A nanobody against the PH domain of insulin receptor substrate 1

The surface covered by this nanobody lies on the PH domain of rat insulin receptor substrate 1. It consists of beta strands and adjoining loops, rich in lysine and arginine, with a few acidic residues among them. Nothing here is measured: all structures and effects on binding are computed.

Target sequence: DVRKVGYLRKPKSMHKRFFVLRAASEAGGPARLEYYENEKKWRHKSSAPKRSIPLESCFNINKRADSKNKHLVALYTRDEHFAIAADSEAEQDSWYQALLQLHN

Starting nanobody: QVQLVESGGGLVQAGGSLRLSCAVSGRTISDLDMGWFRQAPGKEREFVAGISSDGSLRYVADSAKGRFTISRDNAKNSVYLQMDSLKPEDTALYYCAAAPALPGIWSRDEEDFDYWGQGTQVTVSS

Predicted complex (target, then binder):
Amino acid sequence: DVRKVGYLRKPKSMHKRFFVLRAASEAGGPARLEYYENEKKWRHKSSAPKRSIPLESCFNINKRADSKNKHLVALYTRDEHFAIAADSEAEQDSWYQALLQLHN
Amino acid sequence: QVQLVESGGGLVQAGGSLRLSCAVSGRTISDLDMGWFRQAPGKEREFVAGISSDGSLRYVADSAKGRFTISRDNAKNSVYLQMDSLKPEDTALYYCAAAPALPGIWSRDEEDFDYWGQGTQVTVSS
């Protein structure tokens, strides 16, 4: 059910985290964006993601930029405006398009 | 150097109220998102309440909804948690936390908060 993986930054802390985008599946539940401390944690089967954000909980997903973060993607839910920071426009667009395909 | 100092904790009977304060020094809170987290013995630390830098967004966790109110006072560079109708399950060490604000971005992730206080104990007796 994995559709995309890679390192992105959390925009406030600037920490790099390993993100995993998962399609909906009977065993894994709804489509969701997850992240782990690093790739090693993700490959370790007993590790849980630090966060898992169901895409169905998002009412909007947008690309953004500001003076400090040029390549943001923001996921808007009732409880938060979760954001990821990519290192390039190409990386930003790739993640944005992947998220849109699963979000509809 | 940014420092957060919580106060206002203590022992209170169930149904009672407490007001926690978080005094911030070294930086104005006007450009900080502020939050309260708590940790009960043997449990993971959890988000309790948060308020955005401009005050436009507020969130209170479902377990405290309707009972806790977060507020900010920029003149005193402080953030408050008013806790009403306290229950024994609210017993925990309460931490104040701060994150640099980004326009239109709001998160309750613990790891997005760069600055933390040492915590103030709240104990609710039955």
């Amino acid at each position: 059910d994995v559709r995309k993986v890679g390192y992105l930054r959390k925009p406030k802390s600037m920490h790099k985290r390993f993100f995993v985008l998962r399609a909906a599946s009977e065993a894994g539940g709804p489509a969701r964006l997850e992240y782990y401390e690093n790739e090693k944690k993700w490959r370790h089967k007993s590790s849980a993601p630090k966060r898992s954000i169901p895409l169905e909980s998002c009412f909007n997903i947008n690309k953004r930029a500001d003076s400090k973060n040029k390549h943001l993607v923001a996921l808007y839910t009732r409880d938060e405006h979760f954001a990821i920071a990519a290192d390039s426009e190409a990386e930003q667009d790739s993640w944005y398009q992947a998220l849109l395909q699963l979000h509809n | 150097q940014v420092q957060l100092v919580e106060s206002g904790g203590g022992l209170v009977q169930a149904g009672g109220s407490l007001r926690l304060s978080c005094a911030v020094s070294g930086r104005t809170i006007s450009d900080l998102d502020m939050g309260w987290f708590r940790q009960a013995p043997g449990k993971e630390r959890e988000f309790v309440a948060g308020i955005s830098s401009d005050g436009s967004l507020r969130y209170v966790a479902d377990s405290a909804k309707g009972r806790f109110t977060i507020s900010r006072d920029n003149a005193k560079n402080s953030v408050y948690l008013q806790m009403d109708s306290l229950k024994p399950e609210d017993t925990a060490l309460y931490y104040c936390a701060a994150a640099p604000a980004l326009p239109g971005i709001w998160s309750r992730d613990e790891e997005d908060f760069d600055y933390w206080g040492q915590g103030t104990q709240v104990t609710v007796s039955s």

Numbering is sequential along each chain and follows no antibody scheme. The binder's CDR3 loop makes most of the starting contacts. Its L102 and I105 rest against the target, the backbone of its W106 pairs with that of target H81, and its D109, E111 and D112 meet a basic patch formed by target K10, R17 and R51. In CDR1, binder D33 forms a salt bridge with target K12. All substitutions are in the binder, and each design is made from, and compared with, the best design so far.

The first design, A99T/W106N, is predicted to bind about as well as the start. Binder T99 rests on target K12, which alanine only grazed. Binder N106 loses the tryptophan's packing against target E80 and H81, but keeps the backbone pairing and adds a hydrogen bond to the H81 backbone. Gains and losses may cancel, and neither substitution is kept.

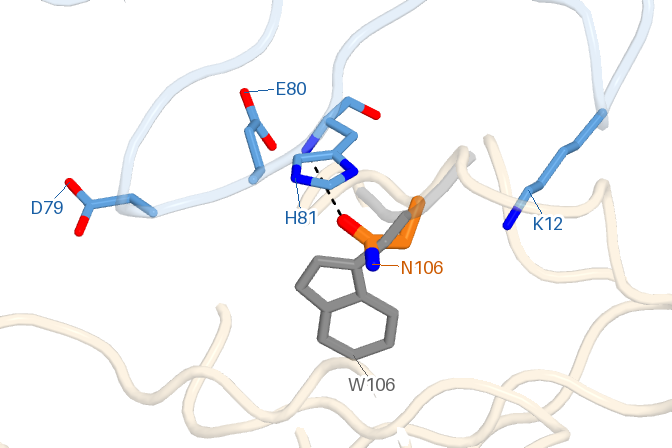
W106N beside target K12, D79, E80 and H81, with the old side chain gray, the new one orange and the target residues blue. Each close-up shows one of several predicted models, with close polar atoms joined by dashes; the text goes by what most predictions agree on, which may be fewer bonds.

The R108A variant is expected to be about as able to bind, and is also set aside. Alanine gives up a salt bridge with target D79 but removes a positive charge near target R51, and its backbone hydrogen-bonds to target E80. The arginine therefore seems to offer little net benefit.

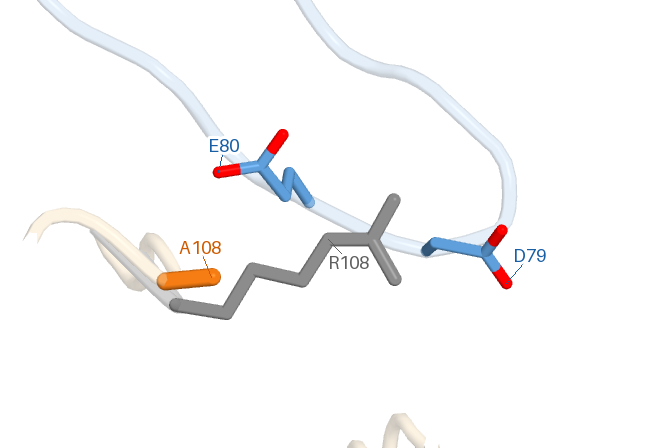
R108A beside target D79 and E80.

D33P likely makes a looser binder. Proline cannot form the salt bridge with target K12 and may also distort CDR1. The variant cannot be placed reliably on the target, so these reasons are inferences from the starting structure.

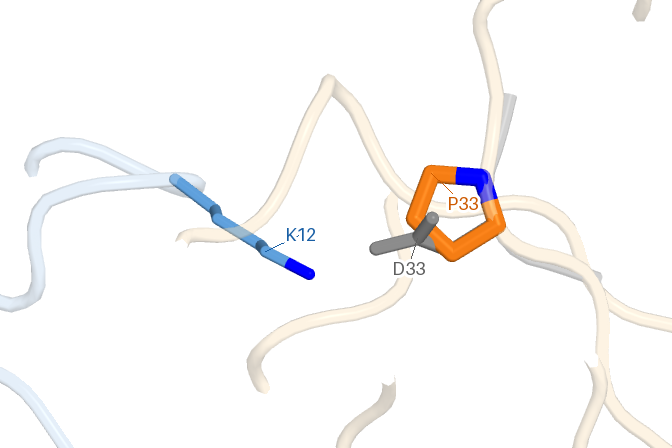
D33P, laid onto the earlier design's pose, beside target K12.

For predicted binding, D33N/Y59L is detrimental. Asparagine keeps the aspartate's shape without its charge, while leucine replaces a CDR2 ring that lay against target D79. No dependable complex emerges, and either change could be responsible.

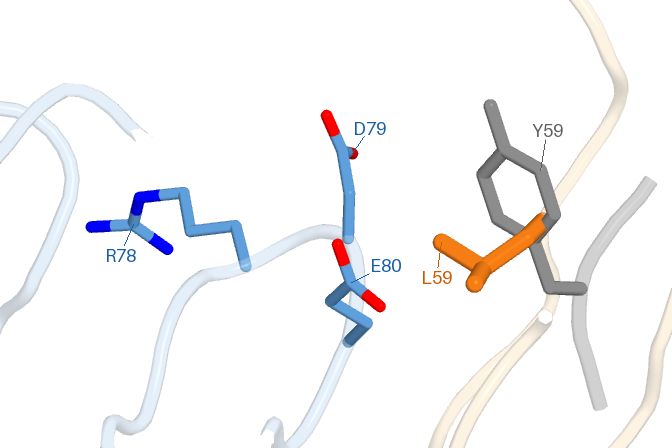
Y59L beside target R78, D79 and E80.

In S107R/E111D, the modelled interaction is weakened and its geometry is uncertain. Binder S107 only brushed target K12 and E80, and arginine there could repel the lysine. Binder E111 reached target R17 and Y35, which the shorter aspartate may fail to do.

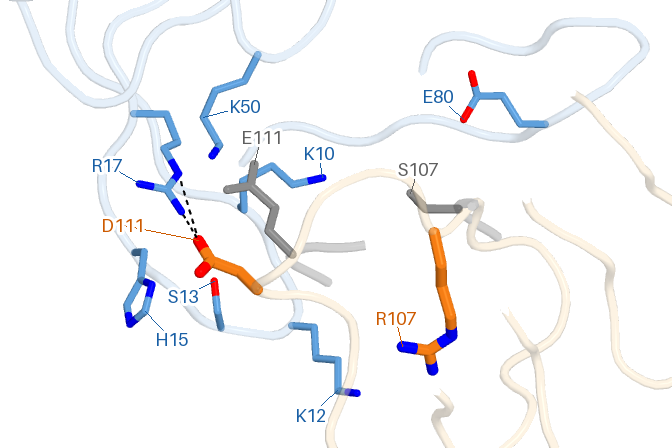
E111D and S107R among target K10, K12, R17 and E80.

Y59R/S107I is predicted to make the nanobody bind worse, again with no clear placement. It removes the ring that rested on target D79 and puts a branched, nonpolar group near target K12 and E80. The two effects cannot be separated.

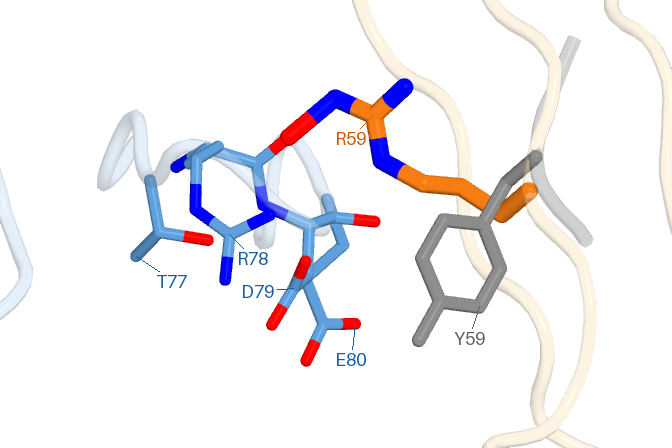
Y59R beside target T77, R78, D79 and E80.

The D33T variant is expected to be less able to bind, and its orientation is unresolved. Threonine lacks proline's severe backbone constraint, so the simplest explanation for all three replacements of binder D33 is loss of the charge that pairs with target K12.

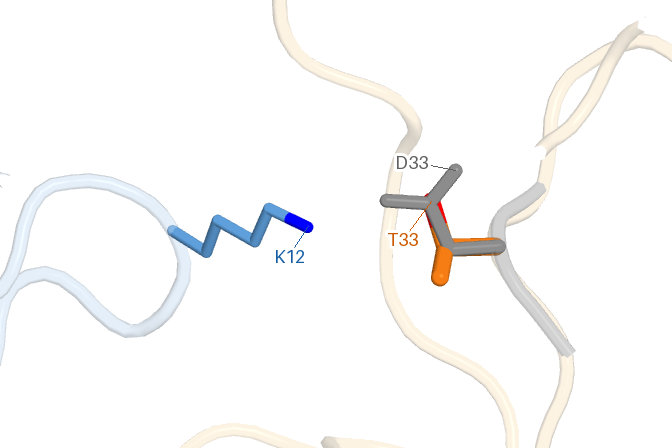
D33T, laid onto the earlier design's pose, beside target K12.

L57V/R108E likely loosens binding, and yields no trustworthy complex. Valine shortens a CDR2 side chain that only just reached target H81. Since alanine is tolerated at binder position 108, any harm from glutamate more plausibly comes from repulsion by target D79 and E80 than from losing the arginine.

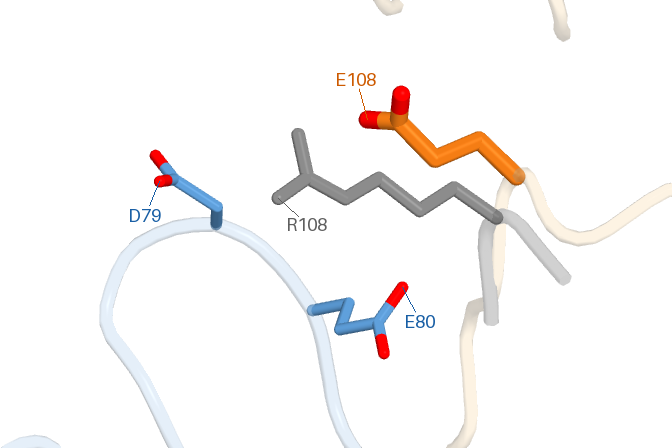
R108E beside target D79 and E80.

I105Q/D109W is computed to be detrimental. Glutamine puts a polar group where isoleucine lay against target R64 and A83. Tryptophan removes the carboxylate that bridged target K10 and R51 and hydrogen-bonded to target Y35. Both are plausible costs, though the new contacts cannot be established.

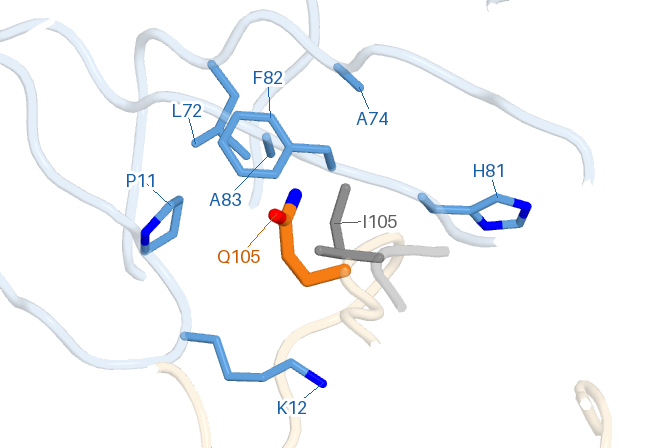
I105Q among target L72, H81, F82 and A83.

With W106Y, the predicted interaction is strengthened. Tyrosine keeps the backbone pairing with target H81 but loses the tryptophan's packing. Elsewhere, binder L57 settles against target H81 and binder Y59 against target R78 and E80, while binder D112 loses its contact with target K12. The smaller ring may let CDR2 approach more closely. This becomes the best design so far.

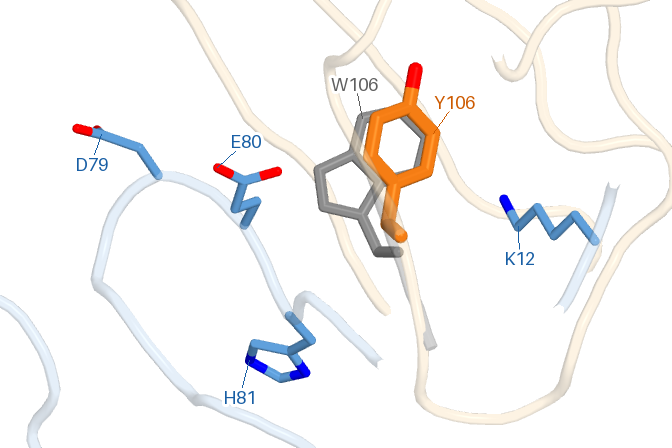
W106Y beside target K12, D79, E80 and H81.

On that background, D112S is predicted to make binding worse. The salt bridge with target K10 becomes a hydrogen bond, and a new bond from binder S107 to target E80 apparently does not compensate. The lysine seems to favor a charged partner over a merely polar one.

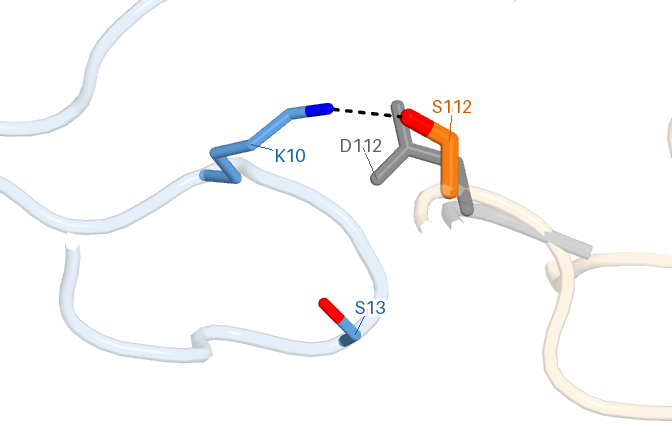
D112S beside target K10 and S13.

The Y106T variant is expected to be better able to bind, and is carried forward. Threonine keeps the backbone pairing, fits against target E80 and H81, and adds a hydrogen bond to the H81 backbone. Binder S107 gains a hydrogen bond to target K12, and binder R108 one to the backbone of target D79, although binder Y59 loses its packing. Asparagine also made the extra bond to H81, alongside A99T, with no overall gain, so threonine's packing and its preference for an extended backbone may matter too.

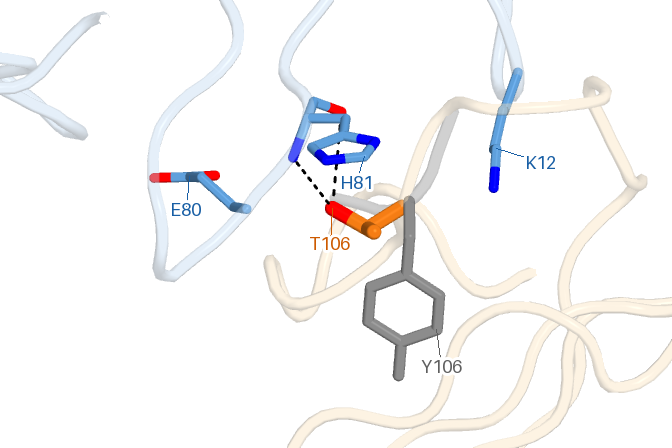
Y106T beside target K12, E80 and H81.

L57I/I105Y likely makes a far looser binder, for which no reliable arrangement is found. Binder I105 was nestled against target R64, H81 and A83, where a tyrosine ring may not fit. Isoleucine at binder position 57 could also disturb that residue's contact with target H81, so neither substitution can take the blame alone.

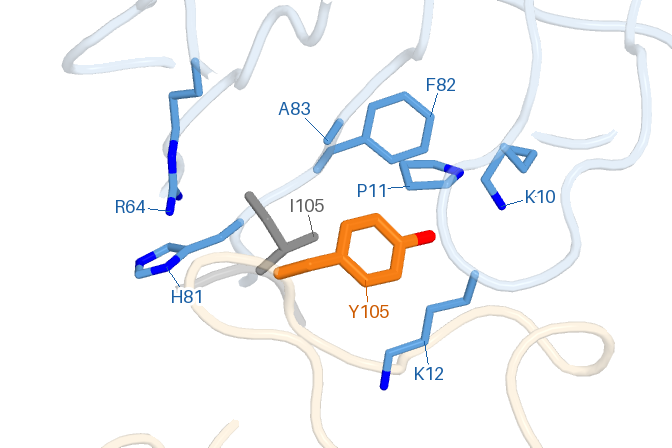
I105Y among target R64, H81, F82 and A83.

For predicted binding, L102I/R108K is beneficial, and both substitutions join the best design so far. Binder I102 still touches target P11 and K12, but no longer D66. Binder K108 stays against target E80, loses the hydrogen bond to the target D79 backbone and lies near the like charge of target R51. Binder D112 regains its contact with target K12. These contacts do not readily explain the improvement.

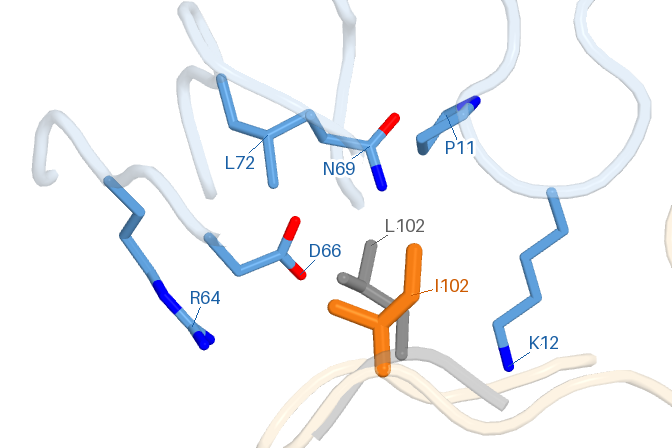
L102I among target P11, K12, R64 and D66.

In T106Y, the modelled interaction is weakened. Binder Y59 recovers its packing on target R78, D79 and E80, but the threonine's packing and extra hydrogen bond disappear. So do the hydrogen bonds from binder P100 and S107 to target K12, and a salt bridge from binder framework residue K65 to target D79. This agrees with the earlier preference for threonine.

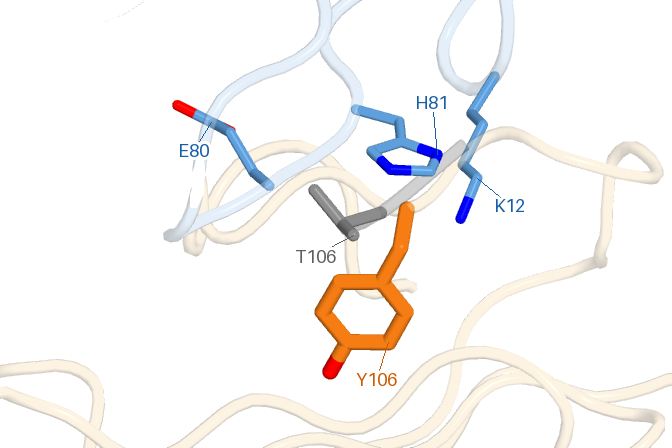
T106Y beside target K12, E80 and H81.

L57N is predicted to make the nanobody bind worse. Leucine lay against target H81, whereas the polar asparagine finds no lasting partner. Binder E111 gains a hydrogen bond to target Y35, but the nonpolar contact appears to be worth more.

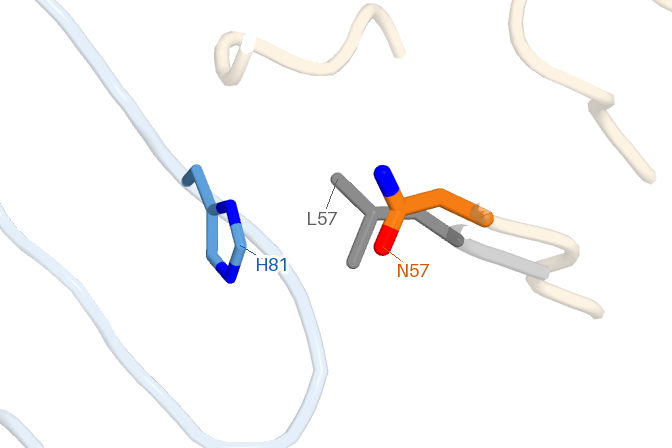
L57N beside target H81.

The D31E/T106Y variant is expected to be less able to bind. Neither acid at binder position 31 holds a contact with the target, and the other contacts change just as with T106Y alone. The tyrosine thus probably accounts for the loss.

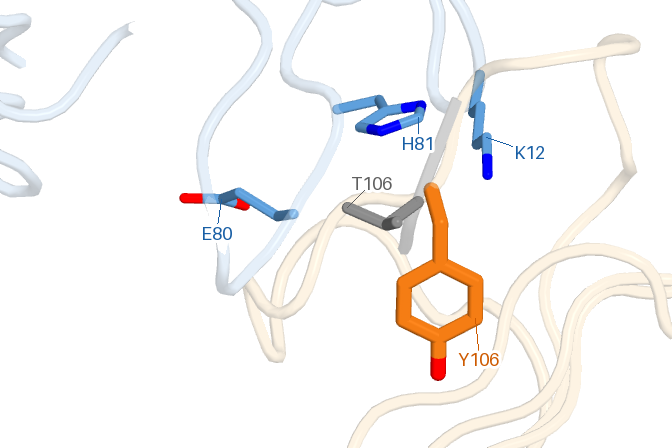
T106Y with target K12, E80 and H81.

The best design overall carries L102I/W106T/R108K. It is predicted to bind far better than the start, with moderate confidence in the modelled interface.

Final sequence: QVQLVESGGGLVQAGGSLRLSCAVSGRTISDLDMGWFRQAPGKEREFVAGISSDGSLRYVADSAKGRFTISRDNAKNSVYLQMDSLKPEDTALYYCAAAPAIPGITSKDEEDFDYWGQGTQVTVSS

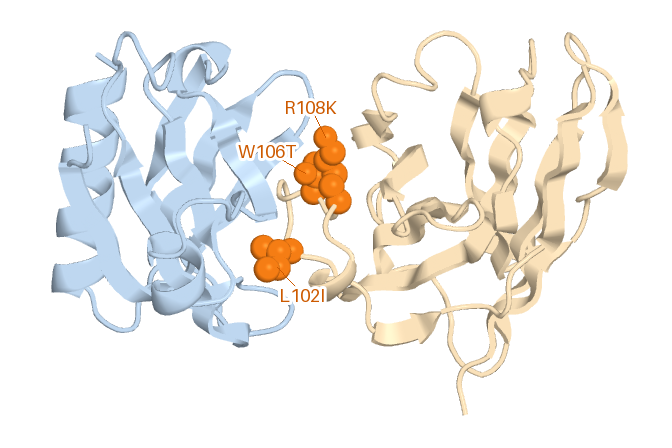
The whole final complex, with the target pale blue, the binder pale orange and the side chains that differ from the start as orange spheres.

Against this target, the predictions favor a binder that meets the basic surface with acids. Single substitutions support binder D33 opposite target K12 and binder D112 opposite target K10. Binder D109 and E111 cover target K10, R17 and R51, though they are changed only in paired substitutions. Around target H81, the favored arrangement is backbone pairing, with threonine at binder position 106, leucine at 57 and probably a compact aliphatic residue such as isoleucine at 105. Binder I102 and K108 are favored as a pair. The changes to avoid are neutralizing the interface acids, returning an aromatic ring to binder position 106 and making 57 polar. Less certainly, the predictions also disfavor a bulky or polar residue at 105, a large one at 107 and an acid at 108.